# Designing a nanobody against a Fur family regulator

The target is a Fur family transcriptional regulator from Clostridium sardiniense: MDIEKILKDKNMKITKARMKILMILINEKEGMTAEELFDICRDENININLSTVYRTLDSFCDNNIIDKYLLEDGVSSYKLHSESHKHLLECDICHKEVEMPCPIGQIEELIKRQTGFTLTEHNIEIKGICEACKKTSQK

The starting binder is a 115-residue nanobody: QVQLQESGGGLVQAGGSLRLSCAASGSSISLASVTWYRQAPGKQREWVATMRISGRIKYASSVEGRFTLSRDNAKNTVYLQMNSLKPEDTAVYYCNLWIGLKDYWGQGTQVTVSS

Predicted complex (target, then binder):
């Protein structure tokens, strides 16, 4: 993973804070809180205060580099944005589960081509019937 | 290229102990989130314990208090100390590294706990 390329592709200046925080985020699968990121930076003697961590995370969210989500205790967690994140499909009839890649990148391209809009947020819920159940219901 | 080798499995009587090792090459374990999973025959893979990159460790409730994760950065190895073993701990144990947005898996090591 080329961290400098990620920042350059988003036209962001390369700073110590941005490089370090992004490095940590690509190496943690389940996401990190701002406090966890701050503690890691402090333990490594990197002079970054907590307000800089929050500003960096906000900038990464604004540039679609990371996603923000709420933990059960109300604390925000941050995870690297991935177009390869997956959705779970469950058949309405037999309840079979199948993973699929998130289609949002293709949807964004279509919307931009047809309307000129750039999406800032999406929420996709997908329901359906699996191939086996579909064949059984067809006569 | 990142490679993982699990070792330390074997046959042990209930109440006994084993220490599993996960030796890494091609990357430093200090830069990775490390997870142990296990899979018993006919069952789905079960999460056992995770050492987050921050150093915080989380355990599944079924093993908390009995299993201990640790690492030795000089040997580039993660350890799972398993004490007070029970027959239900019988499984193939897998080490997983998450680094650079990729999962890396070892081949697994068999743990068998006899009553």
């Amino acid at each position: 993973m080329d961290i400098e390329k990620i920042l350059k592709d988003k036209n962001m200046k390369i700073t110590k804070a941005r490089m370090k925080i992004l490095m940590i985020l690509i190496n943690e699968k389940e996401g990190m809180t701002a406090e966890e990121l701050f503690d890691i930076c402090r333990d490594e003697n990197i002079n970054i205060n907590l307000s800089t961590v929050y500003r960096t995370l906000d900038s990464f969210c604004d540039n679609n580099i990371i996603d923000k989500y709420l933990l059960e205790d109300g604390v925000s967690s941050y995870k690297l944005h991935s177009e390869s994140h997956k959705h779970l499909l469950e058949c309405d009839i037999c309840h079979k589960e199948v993973e699929m890649p998130c289609p949002i990148g293709q949807i964004e391209e279509l919307i931009k081509r047809q309307t000129g809009f750039t999406l800032t947020e999406h929420n996709i819920e997908i329901k359906g019937i699996c191939e086996a159940c579909k064949k059984t219901s067809q006569k | 290229q990142v490679q993982l080798q699990e070792s330390g499995g074997g046959l042990v009587q209930a109440g006994g102990s084993l220490r599993l090792s996960c030796a890494a090459s091609g990357s430093s374990i200090s830069l990775a989130s490390v997870t142990w999973y296990r899979q018993a025959p006919g069952k789905q893979r079960e999460w056992v314990a995770t050492m987050r990159i921050s150093g915080r460790i989380k355990y599944a409730s079924s093993v908390e208090g009995r299993f201990t994760l640790s690492r030795d950065n000089a040997k580039n190895t993660v350890y799972l100390q398993m004490n007070s073993l029970k027959p239900e701990d019988t499984a193939v144990y897998y080490c997983n590294l998450w680094i650079g947005l990729k999962d890396y898996w070892g081949q697994g090591t068999q743990v068998t706990v006899s009553s």

The site centres on the target's E28–M32 loop, flanked by helices bearing I26, N27 and E36. The binder's CDR1 meets N27 and E28, CDR2 offers positive charges to E28, E30 and E36, and CDR3 lies along I26–K29, reaching M1 and L80. Numbering is sequential along each chain, with no antibody scheme, and substitutions are always in the binder.

All structures and binding effects here are computed estimates awaiting experimental confirmation.

## The three CDRs around the target loop

Round 1 combines L31→K, R52→K and W98→Y, giving a binder predicted to be stronger than the start. In CDR2, K52 gives up arginine's salt bridge to target E28, keeps the one to E36 and lies against E28 and E30. In CDR3, Y98 covers target N27–K29 as tryptophan did, without its hydrogen bond to I26. CDR1 position 31 keeps its backbone bond to N27. No substitution can be credited alone, and all three enter the current lead.

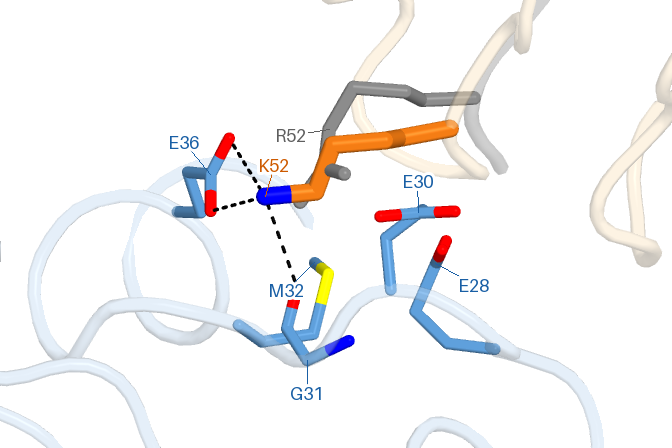
R52→K beside target E28, E30 and E36, with the old side chain gray, the new one orange and target residues blue. Throughout, dashed lines are the polar contacts of just the one model drawn; a bond that most other predictions lack is treated as absent in the text.

Round 2 adds A32→H in CDR1 and R56→V in CDR2, which, according to the prediction, make the binder better at holding the target. H32 rests against target N27, which alanine only grazed, while position 56 stays marginal to target E36. The added surface may outweigh the hydrogen bonds lost from binder K31 and S33. Both substitutions are carried forward.

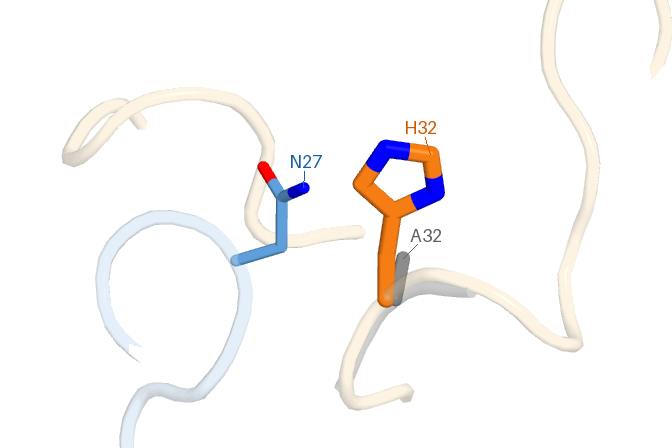
A32→H beside target N27, with the old binder overlaid on the new pose.

Round 3 tries K31→N, Y98→N and G100→L, and the outcome is a large predicted loss of binding. No reliable pose emerges. In the current lead, binder K31 forms a salt bridge with target E44, despite sitting near the like-charged K20, and G100 bonds through its backbone to target I26 and N27. Leucine may crowd that close approach, though the charge and the ring disappear too.

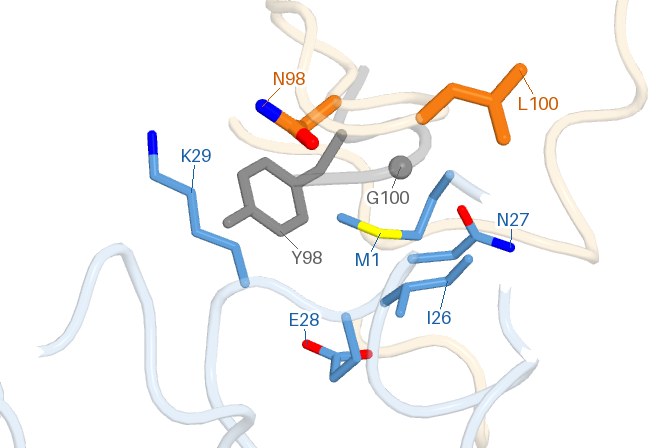
Y98→N and G100→L overlaid on the lead's pose near target I26–K29.

## CDR2 and its neighbours

After S33→W, I53→H and S54→H in round 4, predicted affinity stands far below the current lead's. The model cannot place this variant confidently. In the lead, binder S33 hugs target N27–K29, I53 touches I24, N27, E28 and I40, and S54 hydrogen-bonds to E36. Three rings may not fit these close quarters.

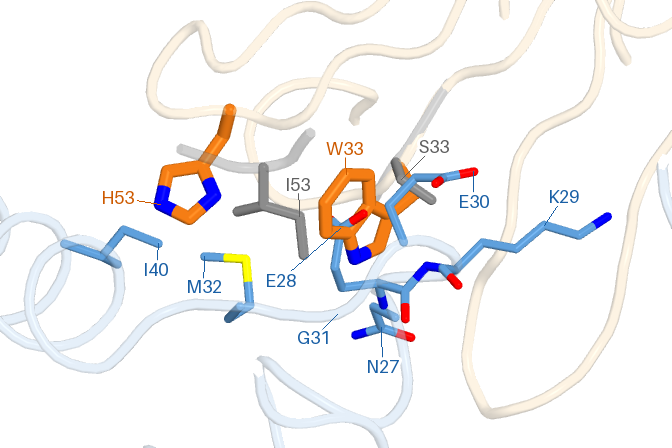
S33→W and I53→H overlaid on the lead's pose near target N27–M32 and I40.

With T50→R and S54→Y, round 5 gives a much weaker predicted binder. Again there is no dependable pose. Both side chains are far larger than those they replace against target E30 and E36, so crowding is plausible.

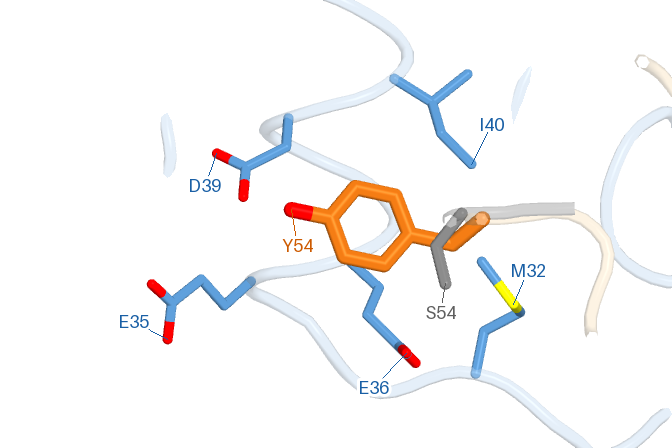
S54→Y overlaid on the lead's pose near target M32, E36 and I40.

Round 6 pairs S54→I with N96→I in CDR3, and the prediction makes the binder far worse at holding the target. Its placement is uncertain. Isoleucine cannot replace serine's hydrogen bond to target E36, but the change at 96, on the fringe of target K29, could also contribute.

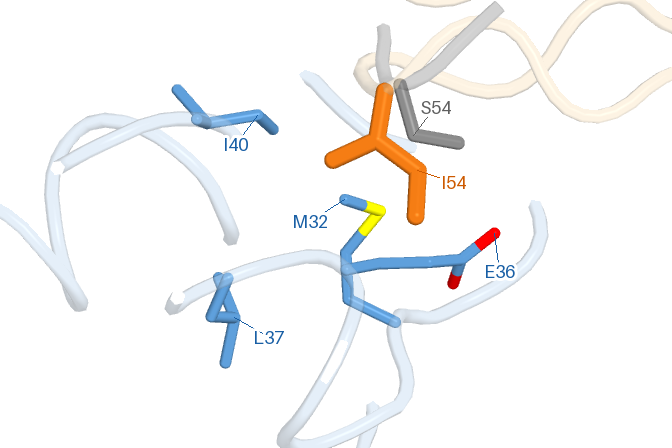
S54→I overlaid on the lead's pose near target M32, E36 and I40.

## Position 98 and the N27–K29 stretch

Round 7 tests Y98→N alone, and the computed outcome is a large loss of binding. Tyrosine spans target N27, E28 and K29, whereas asparagine reaches only K29. Binder K31 also loses target E44, and framework Y37 loses its hydrogen bond to K29. The broad ring therefore seems to seat the wider interface, and its removal may suffice to explain round 3.

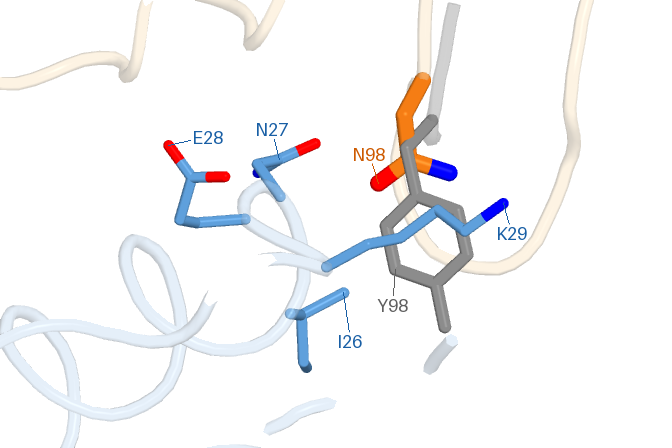
Y98→N beside target I26–K29.

Expected affinity after H32→V and Y98→V, in round 8, falls well below the current lead's. V32 makes no lasting contact, V98 reaches only target K29, and the pose shifts. Both rings have left target N27, and compact hydrophobic groups apparently cannot stand in for them.

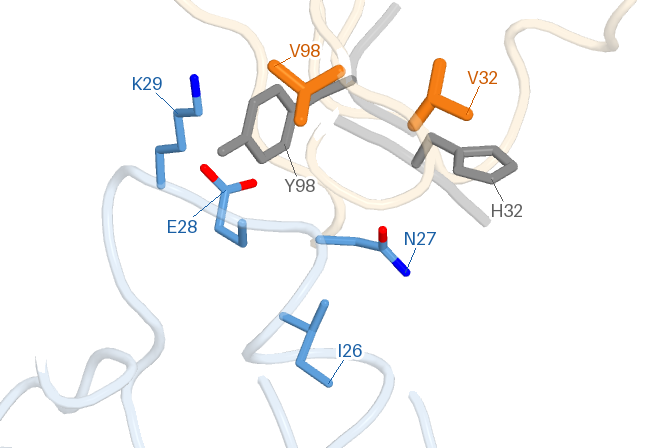
Y98→V and H32→V beside target I26–K29.

The round 9 variant, Y98→V with L101→F, is predicted to be a far weaker binder. V98 again contacts only target K29. In CDR3, F101 keeps leucine's contacts with the hydrophobic target residues M1, I26 and L80, but loses the backbone hydrogen bond to I26. With position 98 also changed, phenylalanine's own effect is unknown.

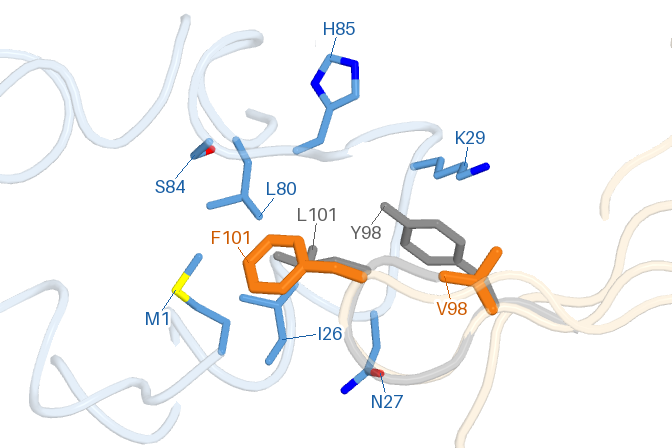
L101→F and Y98→V near target M1, I26, K29 and L80, with the old binder overlaid on the new pose.

## The flanking helices and the edges of CDR3

In round 10, K31→N, T50→R and I53→L leave the binder much worse at holding the target, by the prediction. R50 gains a salt bridge to target E30, but N31 loses the one to E44, L53 no longer nestles against N27, E28 and I40, and the pose moves. One new charge pair does not appear to repay those losses.

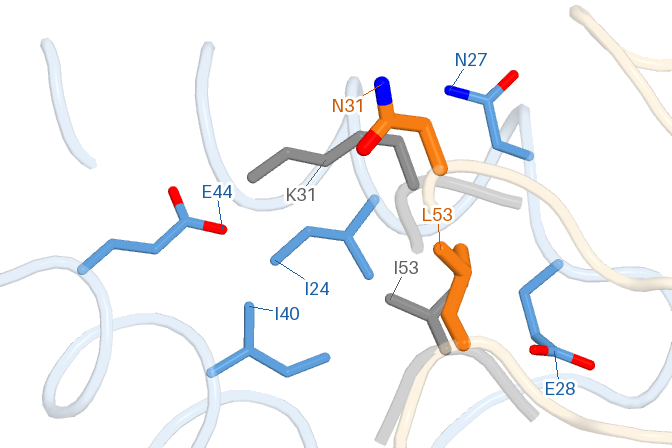
I53→L and K31→N near target I24, N27, E28, I40 and E44.

Round 11 makes I99→L, with no real change in predicted binding. Both isomers only brush target I26 and N27, so their shape probably matters little. The lead keeps isoleucine.

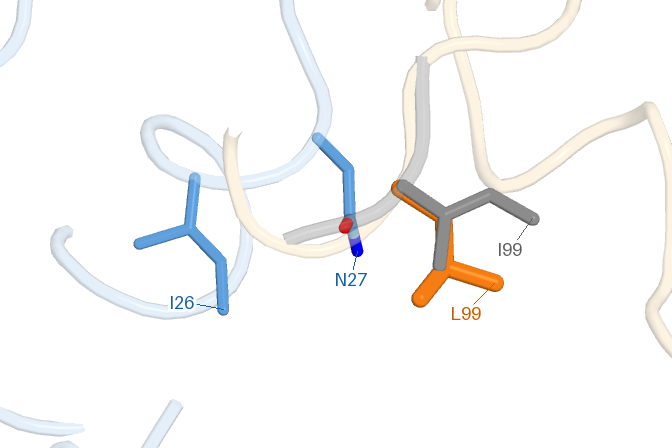
I99→L beside target I26 and N27.

After N96→Q in round 12, computed affinity stands about level with the current lead's. The longer amide makes fuller contact with target K29, without evident benefit, and is not adopted.

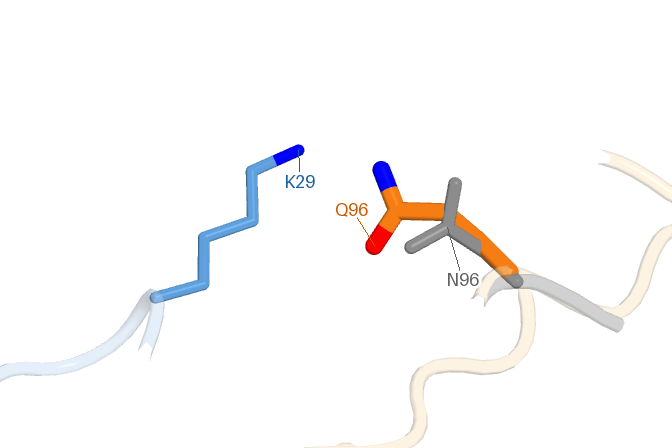
N96→Q beside target K29.

Round 13 combines K58→Y and L101→K, producing a far weaker binder in the model. CDR2 loses a salt bridge to target E30, and K101 finds no stable partner, as might be expected of a charge brought to the M1, I26 and L80 patch. The binder takes a different pose, with Y58 against target H95.

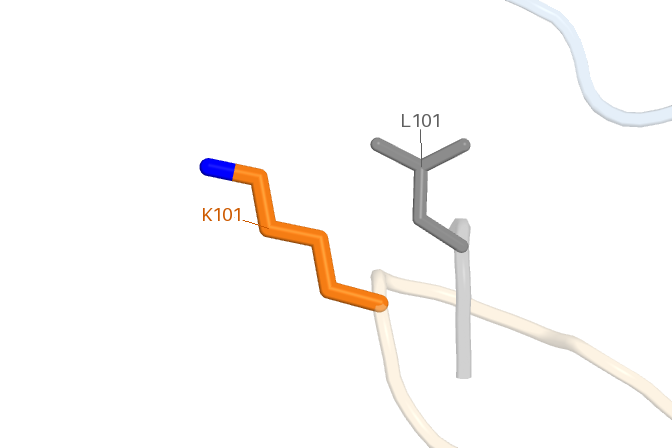
L101→K, with the old binder overlaid on the new pose and no target residue near enough to draw.

According to the prediction, round 14's N96→F makes the binder far worse at holding the target. The ring does contact target K29, but binder S33 loses a backbone bond to N27 and its contact with E28, while K31 loses E44. Since glutamine is tolerated, a rigid, bulky group here may lever CDR1 out of place.

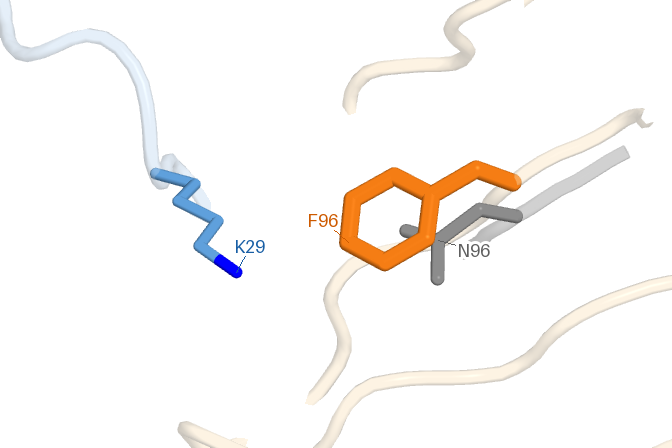
N96→F beside target K29.

## Both faces of the target loop

Round 15 brings T50→I, I53→L and Y98→H, and the outcome is a large predicted loss of binding. I50 still meets target E30, and H98 still spans N27–K29. L53 no longer reaches target I40, and binder K31 loses E44. These modest contact changes do not fully explain so large a drop.

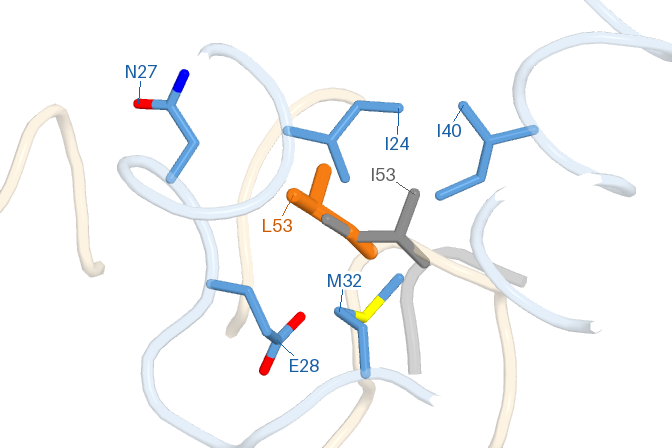
I53→L near target I24, N27, E28 and I40.

With I99→K in round 16, predicted affinity stands above the current lead's. Like isoleucine and leucine, lysine only skims target I26 and N27, so contacts do not explain the gain. A charged group may suit this peripheral position beside an acidic site. K99 joins the lead.

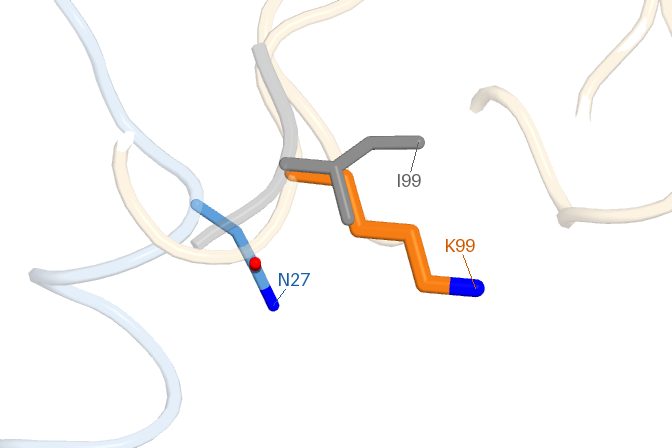
I99→K beside target N27.

Round 17 tries H32→P, T50→N and K52→H, yielding a much weaker predicted binder. P32 leaves target N27, and neighbouring S33 loses its bonds to the backbone of N27 and K29. N50 stays against target E30. H52 keeps the hydrogen bond to target G31 but forfeits the E36 salt bridge, plausibly because histidine is shorter and mostly neutral.

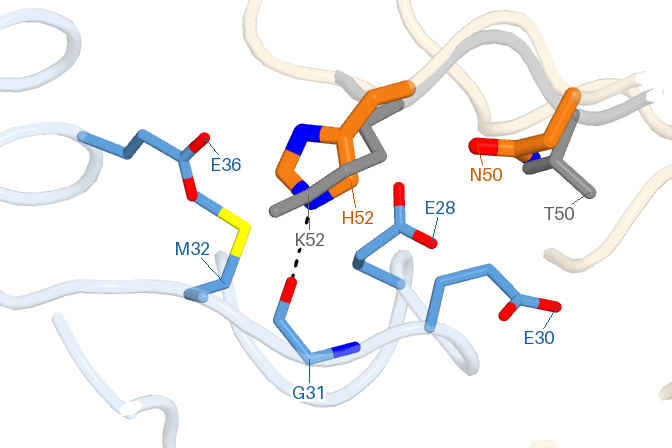
K52→H and T50→N near target E28–M32 and E36.

## What this target wants

The best design overall comes from round 16. It carries L31→K, A32→H, R52→K, R56→V, W98→Y and I99→K, and is predicted to bind far better than the start, with a confidently modelled interface.

Its sequence is: QVQLQESGGGLVQAGGSLRLSCAASGSSISKHSVTWYRQAPGKQREWVATMKISGVIKYASSVEGRFTLSRDNAKNTVYLQMNSLKPEDTAVYYCNLYKGLKDYWGQGTQVTVSS

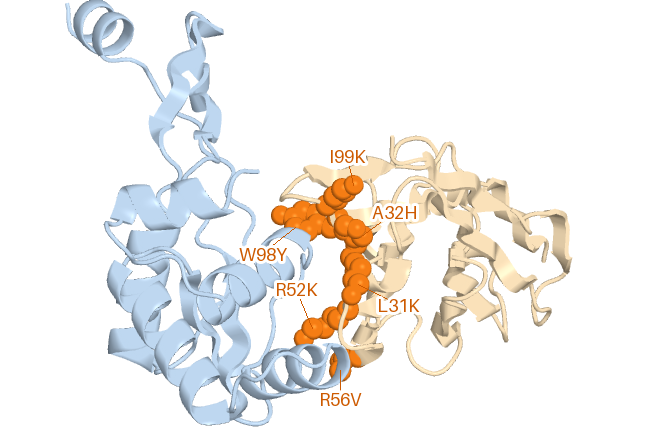
The final complex, with the target pale blue, the binder pale orange and side chains that differ from the start as orange spheres.

The predictions favor a broad aromatic residue at binder position 98, covering target N27–K29, supported by H32 against N27. Small S33 and G100 let the binder's backbone bond to the same region. Hydrophobic I53 meets target I40, and L101 meets M1, I26 and L80.

Around this core, the favored designs match charges: binder K31 with target E44, K52 with E36, K58 with E30 and D103 with K29. Small polar T50 and S54 sit against target E30 and E36. At the rim, lysine is preferred at 99, and either amide serves at 96.

The predictions argue most directly against asparagine at 98 and phenylalanine at 96. Bulk at 33, 54 or 100, leucine at 53, charge at 101 and loss of the charge pairs also look best avoided, though that evidence comes only from combined substitutions.